# Side-chain mutations in a minibinder against a Mesorhizobium head-tail connector protein

The target is a head-tail connector protein from an unclassified Mesorhizobium, and the sequence used may be a single domain of it. Its binding site consists of a helical face and the loops and short segments around it.

Target sequence: MNVVVITPPSPVVSLNEAKARLNVDFDDDNSLITALIAAVQGNIDGPAGWLGRSIGVQTLEMRRASFCGFNDFHHHEGECISLRCPPVKQIVSVKYFDADGVDTTADDTSYRIVGEDQLAPVYGQRWPTARLDHDSVRIRYIAGYDAVPEPIKAAIMLHVGHLYANREAVAFGDLVTELPLGSQYLLSPYRRW

Starting binder, 63 residues: SEREAARAANFFNFLAASGELEEIGKDKKLAKILLSYYRKYRDDLDFLSEEAREALERILRRN

Predicted complex (target, then binder):
């Protein structure tokens, strides 16, 4: 099961917000701080991120061989599909190859989002039959927060502050290191397994 | 690793989407860091957007 980023998010912490939290009132390090914000968010946001959530609003696509046989955990009608990186805002499209290999778009009134991360057929309906093939089913969706929770923003700014305080080490090492313990505490209520 | 490469791609993609990647690349010290990071994962950057890739290649040609 693959999830790819179609449209990446923007940073959820502005340069001015970060500078205010760091008590930086000069402009010499603006490019560095901008890069640190992107590096810290990039470490936690989206399919590759530590958090298992979409923080910034982004467009994702889940790709799978079929609608059915996803796993044996669908005890409700056997048709829920768990979308990675919630919160899911909306479904852009559900596409699949039919039995003849024709790329087909499922009717957007035939499915709905349940909770923050489940895609299900409307009550009483079933998923179409898709050809069992590599990436036959492609679910494109928008995920992320309209208003990013303050603890997530605080965790980002805390990590940026740690990297900024050690900026000579950043020049000689990776831009992204392990999350500071304080950032882990702030993020843990939001983490998805 | 693949996960590290994907996170590197996130970093470059975020900067490109916000329009900041080429601007940051004009700073000589940061350009060296960006290009070192890009080269480290270049063969594994499947998730890199076209916009980010084009910006990085322009930065690379300047340096």
């Amino acid at each position: 099961m693959n999830v790819v980023v179609i449209t990446p998010p923007s940073p959820v912490v502005s340069l001015n917000e970060a500078k205010a939290r760091l008590n930086v009132d000069f402009d010499d390090d603006n490019s560095l701080i901008t890069a640190l914000i992107a590096a810290v968010q990039g470490n936690i946001d989206g399919p590759a991120g530590w958090l298992g959530r979409s923080i910034g609003v982004q467009t994702l696509e889940m790709r799978r061989a079929s609608f059915c046989g996803f796993n044996d955990f669908h005890h409700h009608e056997g048709e829920c599909i768990s979308l990675r990186c919630p919160p899911v805002k909306q479904i852009v499209s559900v596409k699949y190859f039919d039995a003849d290999g024709v790329d087909t778009t499922a009717d957007d009134t035939s499915y709905r989002i349940v909770g923050e991360d489940q895609l299900a057929p409307v009550y009483g309906q079933r998923w179409p039959t898709a050809r069992l093939d590599h990436d036959s089913v492609r679910i494109r969706y928008i995920a992320g927060y309209d208003a990013v929770p303050e603890p997530i923003k605080a965790a980002i700014m805390l990590h940026v502050g740690h990297l900024y305080a050690n900026r000579e080490a950043v020049a000689f090492g990776d831009l992204v290191t392990e999350l500071p313990l304080g950032s882990q505490y702030l993020l843990s209520p939001y983490r998805r397994w | 690793s693949e996960r590290e490469a994907a996170r590197a791609a996130n970093f470059f993609n975020f900067l490109a989407a916000s329009g900041e990647l080429e601007e940051i690349g004009k700073d000589k010290k940061l350009a060296k860091i960006l290009l070192s990071y890009y080269r480290k994962y270049r063969d594994d950057l499947d998730f890199l957007s076209e916009e980010a890739r084009e910006a990085l290649e322009r930065i690379l040609r300047r340096n």

The helical face runs from target Ser31 to Asn43 and includes the small residues Ala35, Ala38, Ala39 and Gly42. It is flanked by Pro8 and Pro9, a loop containing Asp45 and Ala48, and the segment from Val170 to Val176.

Each candidate carries one mutation and is compared with the incumbent, the best design up to that point. All structures and binding effects described here are computed, and none is measured.

## L15W

Against the incumbent, here the starting design, the L15W variant loses heavily on predicted affinity. Binder Leu15, in helix 1, packs against target Ala38. With tryptophan, no reliable binding pose emerges. The bulky indole ring may not fit where the two helices approach closely.

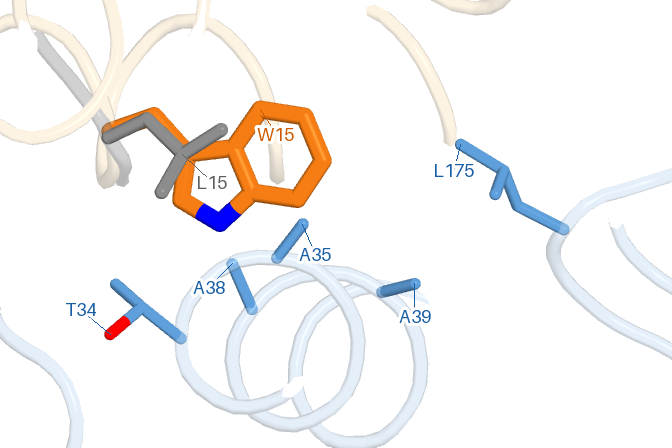
L15W is laid onto the incumbent's pose near target Ala35, Ala38 and Leu175, with the old side chain gray, the new one orange and target residues blue. In every panel, a dashed line is a polar contact in that particular model; the description keeps to bonds found in a majority of the models.

## F11L

For binding to the target, F11L is predicted to be highly detrimental. Binder Phe11, in helix 1, covers a hydrophobic patch formed by target Ala35, Ala38, Ala39 and Leu175. The leucine variant has no well-defined placement, which suggests that hydrophobicity alone cannot replace the flat ring.

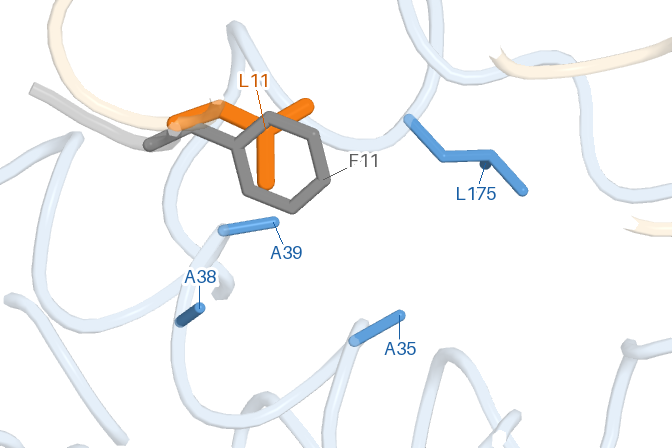
F11L is shown with target Ala35, Ala38, Ala39 and Leu175.

## F14Q

F14Q greatly improves computed affinity for the target. Binder Phe14, in helix 1, lies against target Pro8, Pro9, Gln41, Gly42 and Asp45. Glutamine only grazes the Pro8 to Pro11 loop, Ala38, Gln41 and Gly42, so added contact does not explain the gain. A slimmer, polar side chain may suit this partly polar spot and let the helix seat more easily. The F14Q design becomes the incumbent.

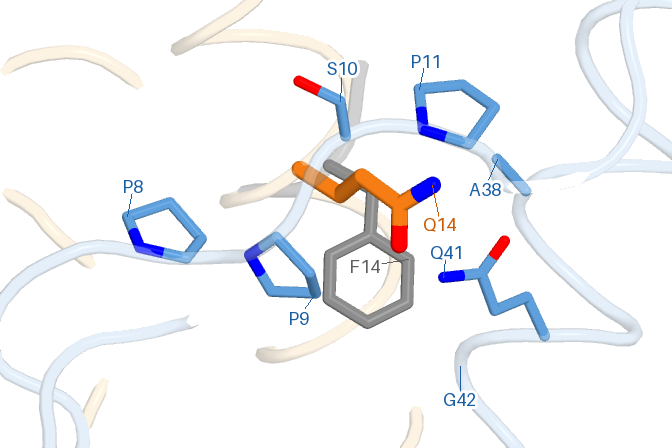
F14Q is shown with target Pro8 to Pro11, Ala38, Gln41 and Gly42.

## L15M

Changing the binder by L15M brings a steep decline in predicted binding. Methionine replaces the leucine resting on target Ala38, and the pose becomes uncertain. Since methionine is close to leucine in size, bulk cannot account for both this result and the tryptophan one. Leucine's compact, branched shape probably matters.

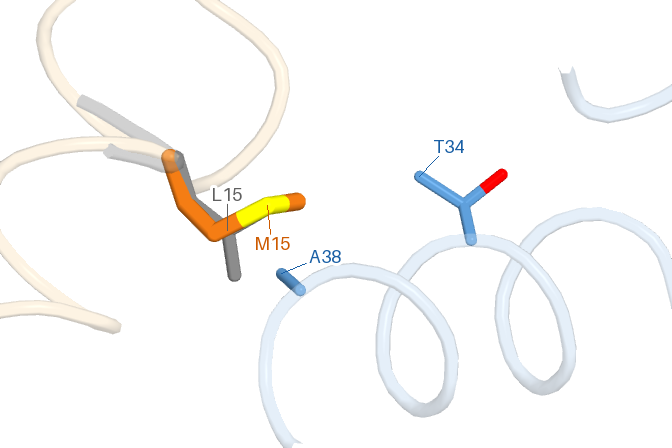
L15M is laid onto the incumbent's pose beside target Thr34 and Ala38.

## N10D

The N10D variant falls far behind the incumbent on predicted affinity. Binder Asn10, in helix 1, packs on target Gly42 and hydrogen-bonds to the backbone of Gly42 and Asp45. Aspartate gives no dependable pose. It has a similar shape, but it cannot donate side-chain hydrogen bonds and would bring negative charge near Asp45. Either could explain the loss.

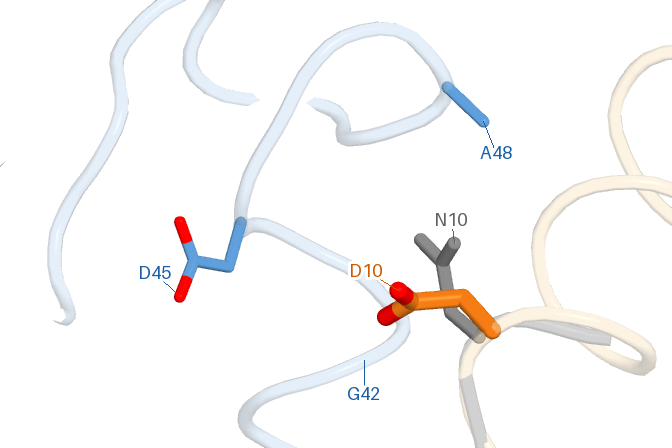
N10D is laid onto the incumbent's pose near target Gly42, Asp45 and Ala48.

## Y37L

For binding, Y37L is predicted to be roughly neutral. Binder Tyr37, in helix 3, contacts target Leu175 and Val176, whereas leucine retains only Leu175. Elsewhere, binder Arg7 loses a hydrogen bond to target Asn43. Nonpolar contact with Leu175 appears sufficient here, without a ring or hydroxyl. The incumbent keeps its tyrosine.

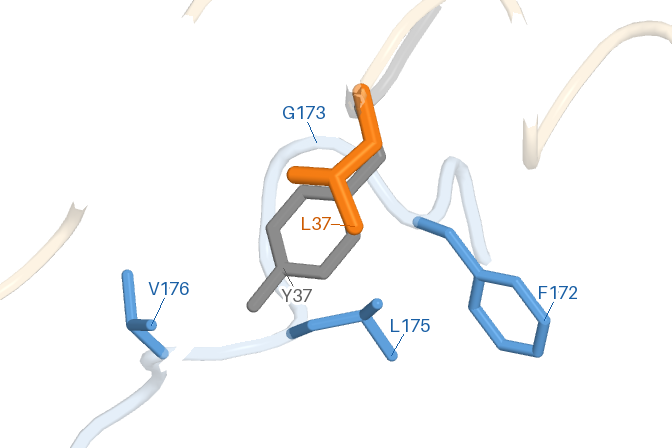
Y37L is shown with target Phe172, Gly173, Leu175 and Val176.

## F11I

F11I severely weakens modelled affinity for the target. The phenyl ring that spans the target's alanine patch and Leu175 gives way to a side chain branched next to the backbone, and no clear pose results. Like leucine, isoleucine seems to be the wrong shape for this surface.

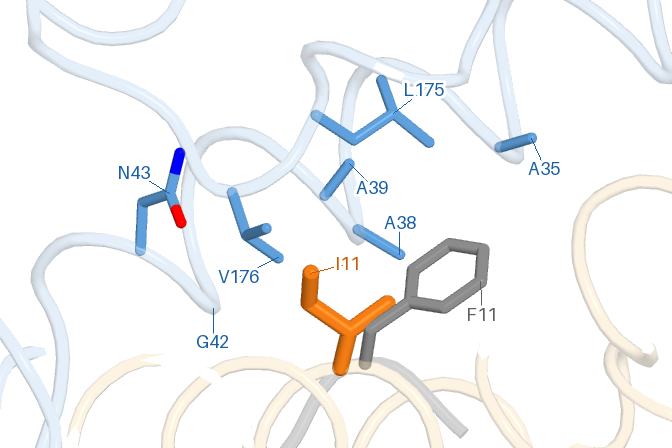
F11I is shown with target residues including Ala35, Ala38, Ala39 and Leu175.

## E20R

With E20R in the binder, the predicted outcome is a large decline in binding. Binder Glu20, in helix 2, rests against target Thr34, and arginine does the same. Nearby, binder Ile24 loses contact with target Ala35. The charge reversal may disturb the placement of helix 2, but these small contact changes do not explain so large an effect.

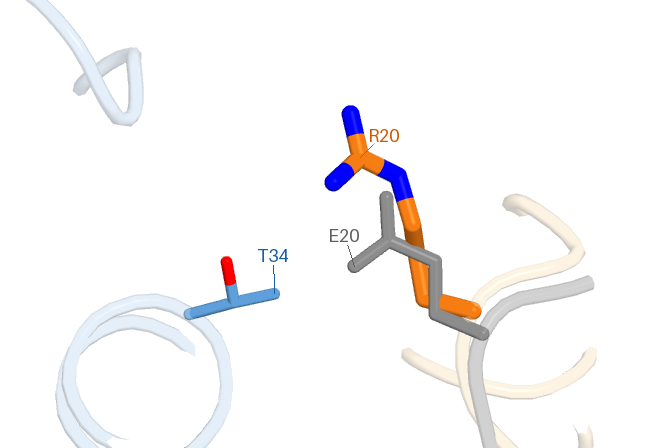
E20R is shown beside target Thr34.

## E20Y

Against the incumbent, the E20Y variant loses by a wide margin on computed affinity. With tyrosine replacing the glutamate beside target Thr34, the binder's position is unresolved. Tyrosine and arginine are both larger than glutamate and both remove its negative charge, so either size or charge could be responsible.

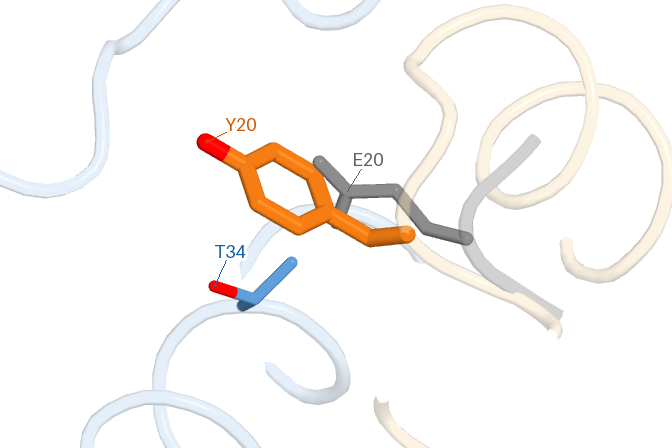
E20Y is shown beside target Thr34.

## N13I

N13I is predicted to be strongly detrimental to binding. Binder Asn13, in helix 1, makes only a glancing contact with target Pro8 in the incumbent. The isoleucine variant nevertheless lacks a reliable pose. So light a contact does not explain the loss, though a hydrophobic side chain may be unsuitable at this edge of the interface.

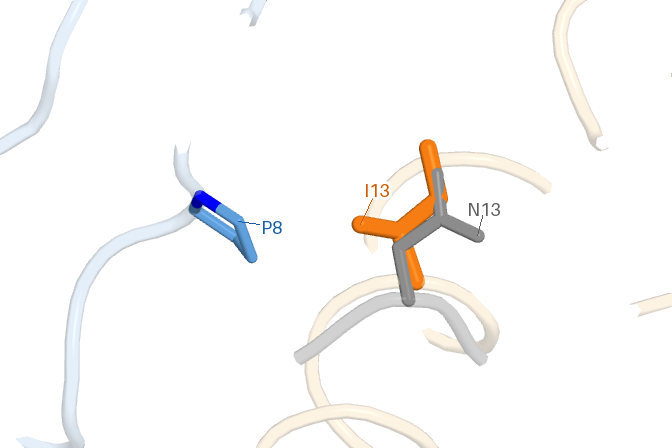
N13I is laid onto the incumbent's pose beside target Pro8.

## F11S

F11S weakens predicted affinity for the target. Serine gives up the ring's packing on the alanines and Leu175 and instead hydrogen-bonds to the backbone of target Ala38. Binder Tyr37 gains a hydrogen bond to the backbone of target Gly173. However, binder Arg7 loses its hydrogen bonds to target Asn43, and binder Ile24 loses contact with target Ser31. The new polar contacts may offer partial compensation, since the decline is milder than with leucine or isoleucine.

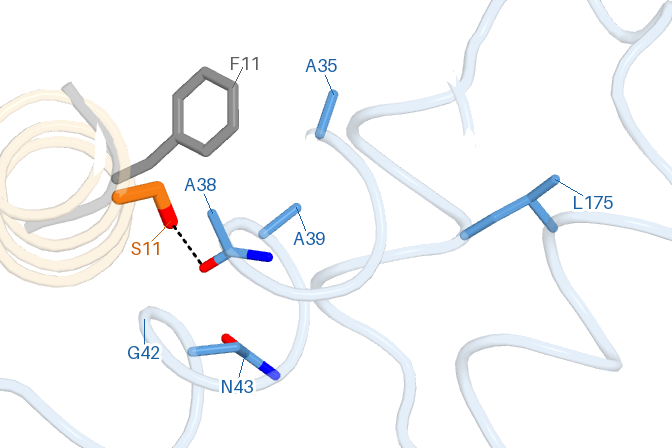
F11S is shown with target Ala35, Ala38, Ala39, Gly42, Asn43 and Leu175.

## N13V

The change N13V produces a sharp decline in expected binding. Valine replaces the asparagine that brushes target Pro8, and no trustworthy pose is found. Valine and isoleucine are both nonpolar and branched at the beta carbon. A shared effect on helix 1 or its approach to the proline loop is plausible, but the contacts do not establish it.

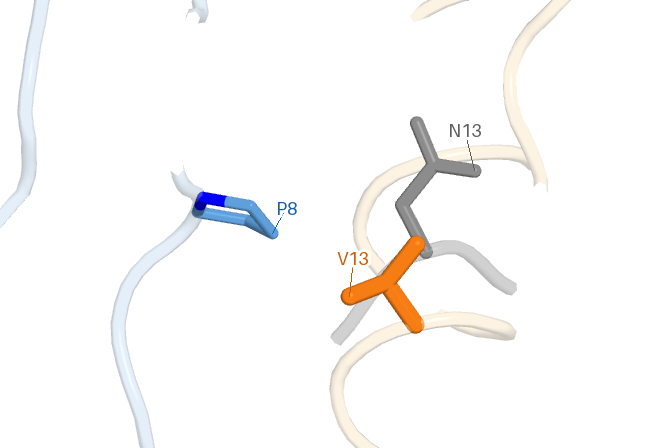
N13V is shown beside target Pro8.

## L30V

Against the incumbent, the L30V variant wins on predicted affinity. Binder Leu30, in helix 3, packs against target Ser31 and Leu32, and valine preserves this packing. Binder Asp27, in the preceding loop, gains contact with Ser31, while binder Phe47 loses contact with target Val4. The shorter side chain may let the loop settle closer to the target helix. This candidate, carrying F14Q and L30V, becomes the incumbent.

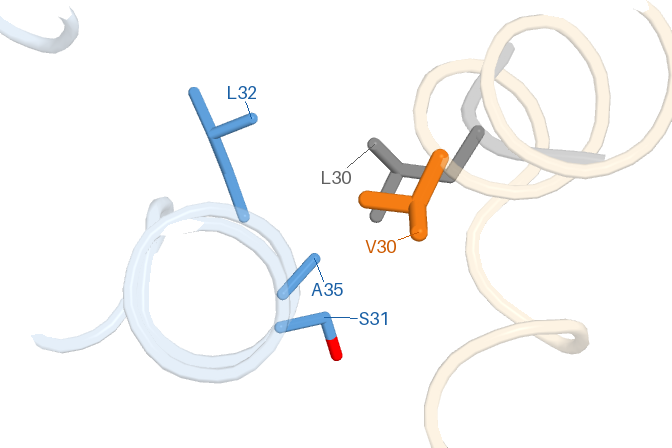
L30V is shown with target Ser31, Leu32 and Ala35.

## F11Y

For binding to the target, F11Y is computed to be very detrimental. Tyrosine keeps the ring's contacts with target Ala38, Ala39 and Leu175 but loses Ala35. Binder Asn10 also loses its hydrogen bond to the backbone of target Asp45. The added hydroxyl probably fits this nonpolar patch poorly and shifts helix 1, so aromatic character alone is not enough.

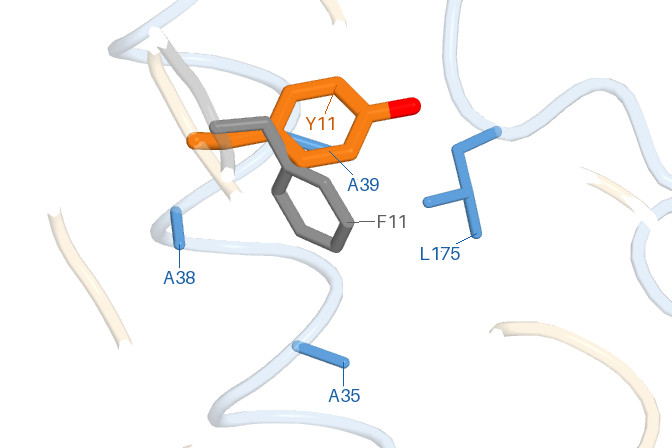
F11Y is shown with target Ala35, Ala38, Ala39 and Leu175.

## I24F

I24F greatly weakens predicted affinity. Binder Ile24, in helix 2, fits against Ser31, Thr34 and Ala35 on one side of the target helix. With phenylalanine, the binder has no well-supported placement. The longer, rigid ring is probably too large for the space isoleucine occupies.

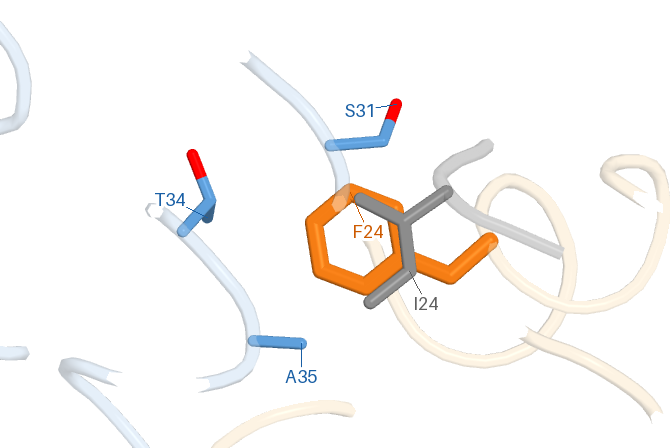
I24F is shown with target Ser31, Thr34 and Ala35.

## K29R

When the binder carries K29R, the predicted outcome is essentially no change in binding. Binder Lys29, in helix 3, has no persistent target contact. Arginine forms a salt bridge with target Asp29, while binder Gln14 loses its packing on target Pro9. The bridge may be too exposed to water to add much, or the lost contact may offset it. The incumbent keeps its lysine.

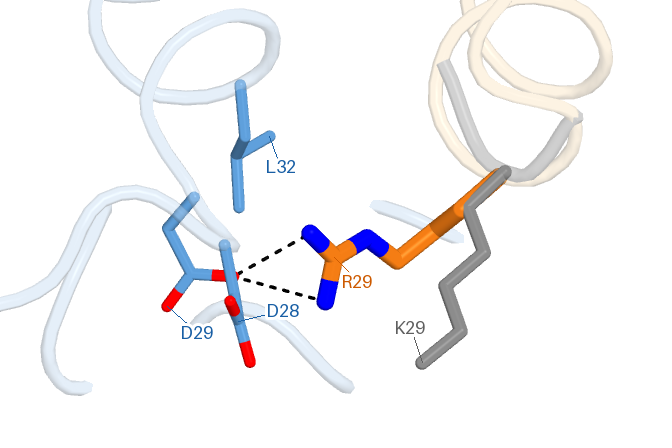
K29R is shown with target Asp28, Asp29 and Leu32.

## I33F

The I33F variant trails the incumbent by a large margin on modelled affinity. Binder Ile33, in helix 3, packs against target Val170, Ala171 and Leu175, and phenylalanine exchanges these for Phe172. Helix 1 is affected too: binder Arg7 loses a hydrogen bond to target Asn43, binder Phe11 loses contact with target Leu175, and binder Ala17 with target Pro8. These scattered losses suggest that the larger ring displaces the binder or the target segment it meets.

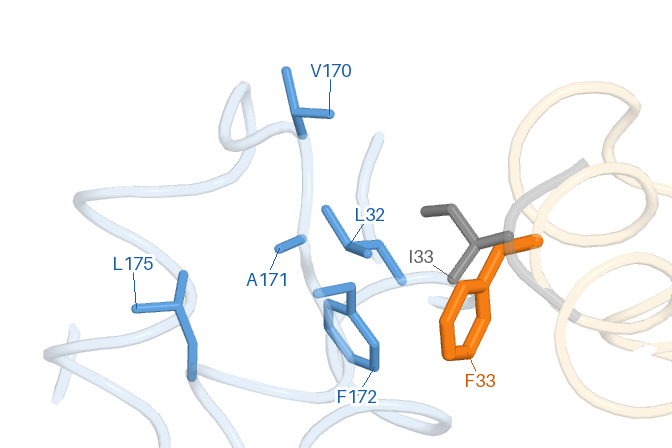
I33F is shown with target Leu32, Val170, Ala171, Phe172 and Leu175.

## The design carrying F14Q and L30V

The best design overall carries F14Q and L30V. It is predicted to bind far better than the starting design, and its interface is modelled with confidence.

Final sequence: SEREAARAANFFNQLAASGELEEIGKDKKVAKILLSYYRKYRDDLDFLSEEAREALERILRRN

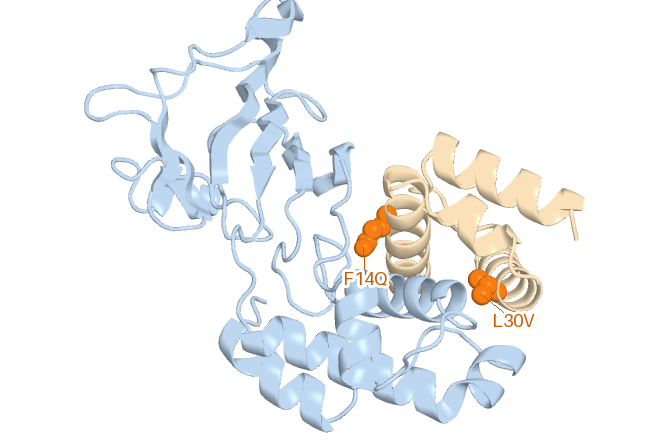
The final complex is shown with the target pale blue, the binder pale orange and the side chains changed by F14Q and L30V as orange spheres.

## What the target wants from a binder

The predictions favor a closely fitted hydrophobic center. Binder Phe11 covers target Ala35, Ala38, Ala39 and Leu175, and leucine, isoleucine, serine and tyrosine all do worse there. Compact aliphatic side chains suit the surrounding binder positions: Leu15 on target Ala38, Ile24 on Ser31, Thr34 and Ala35, Val30 on Ser31 and Leu32, and Ile33 on Val170, Ala171 and Leu175. Binder position 37 accepts tyrosine or leucine against target Leu175.

Around this center, the predictions favor polar residues: a neutral, hydrogen-bonding asparagine at binder position 10, and glutamine over phenylalanine at 14. Binder Arg7 hydrogen-bonds to target Asn43 and the backbone of Ala48, and binder Lys40 forms a salt bridge with target Asp174, although neither is tested by mutation. Binder Asn13 and Glu20 are also worth keeping, despite their limited contact.

The predictions argue against larger rings at binder positions 15, 24 and 33, methionine at 15, aspartate at 10, isoleucine or valine at 13, and arginine or tyrosine at 20. An extra salt bridge from position 29 brings no clear benefit. Both predicted gains come from making a side chain smaller, which suggests that fit matters more on this surface than added bulk.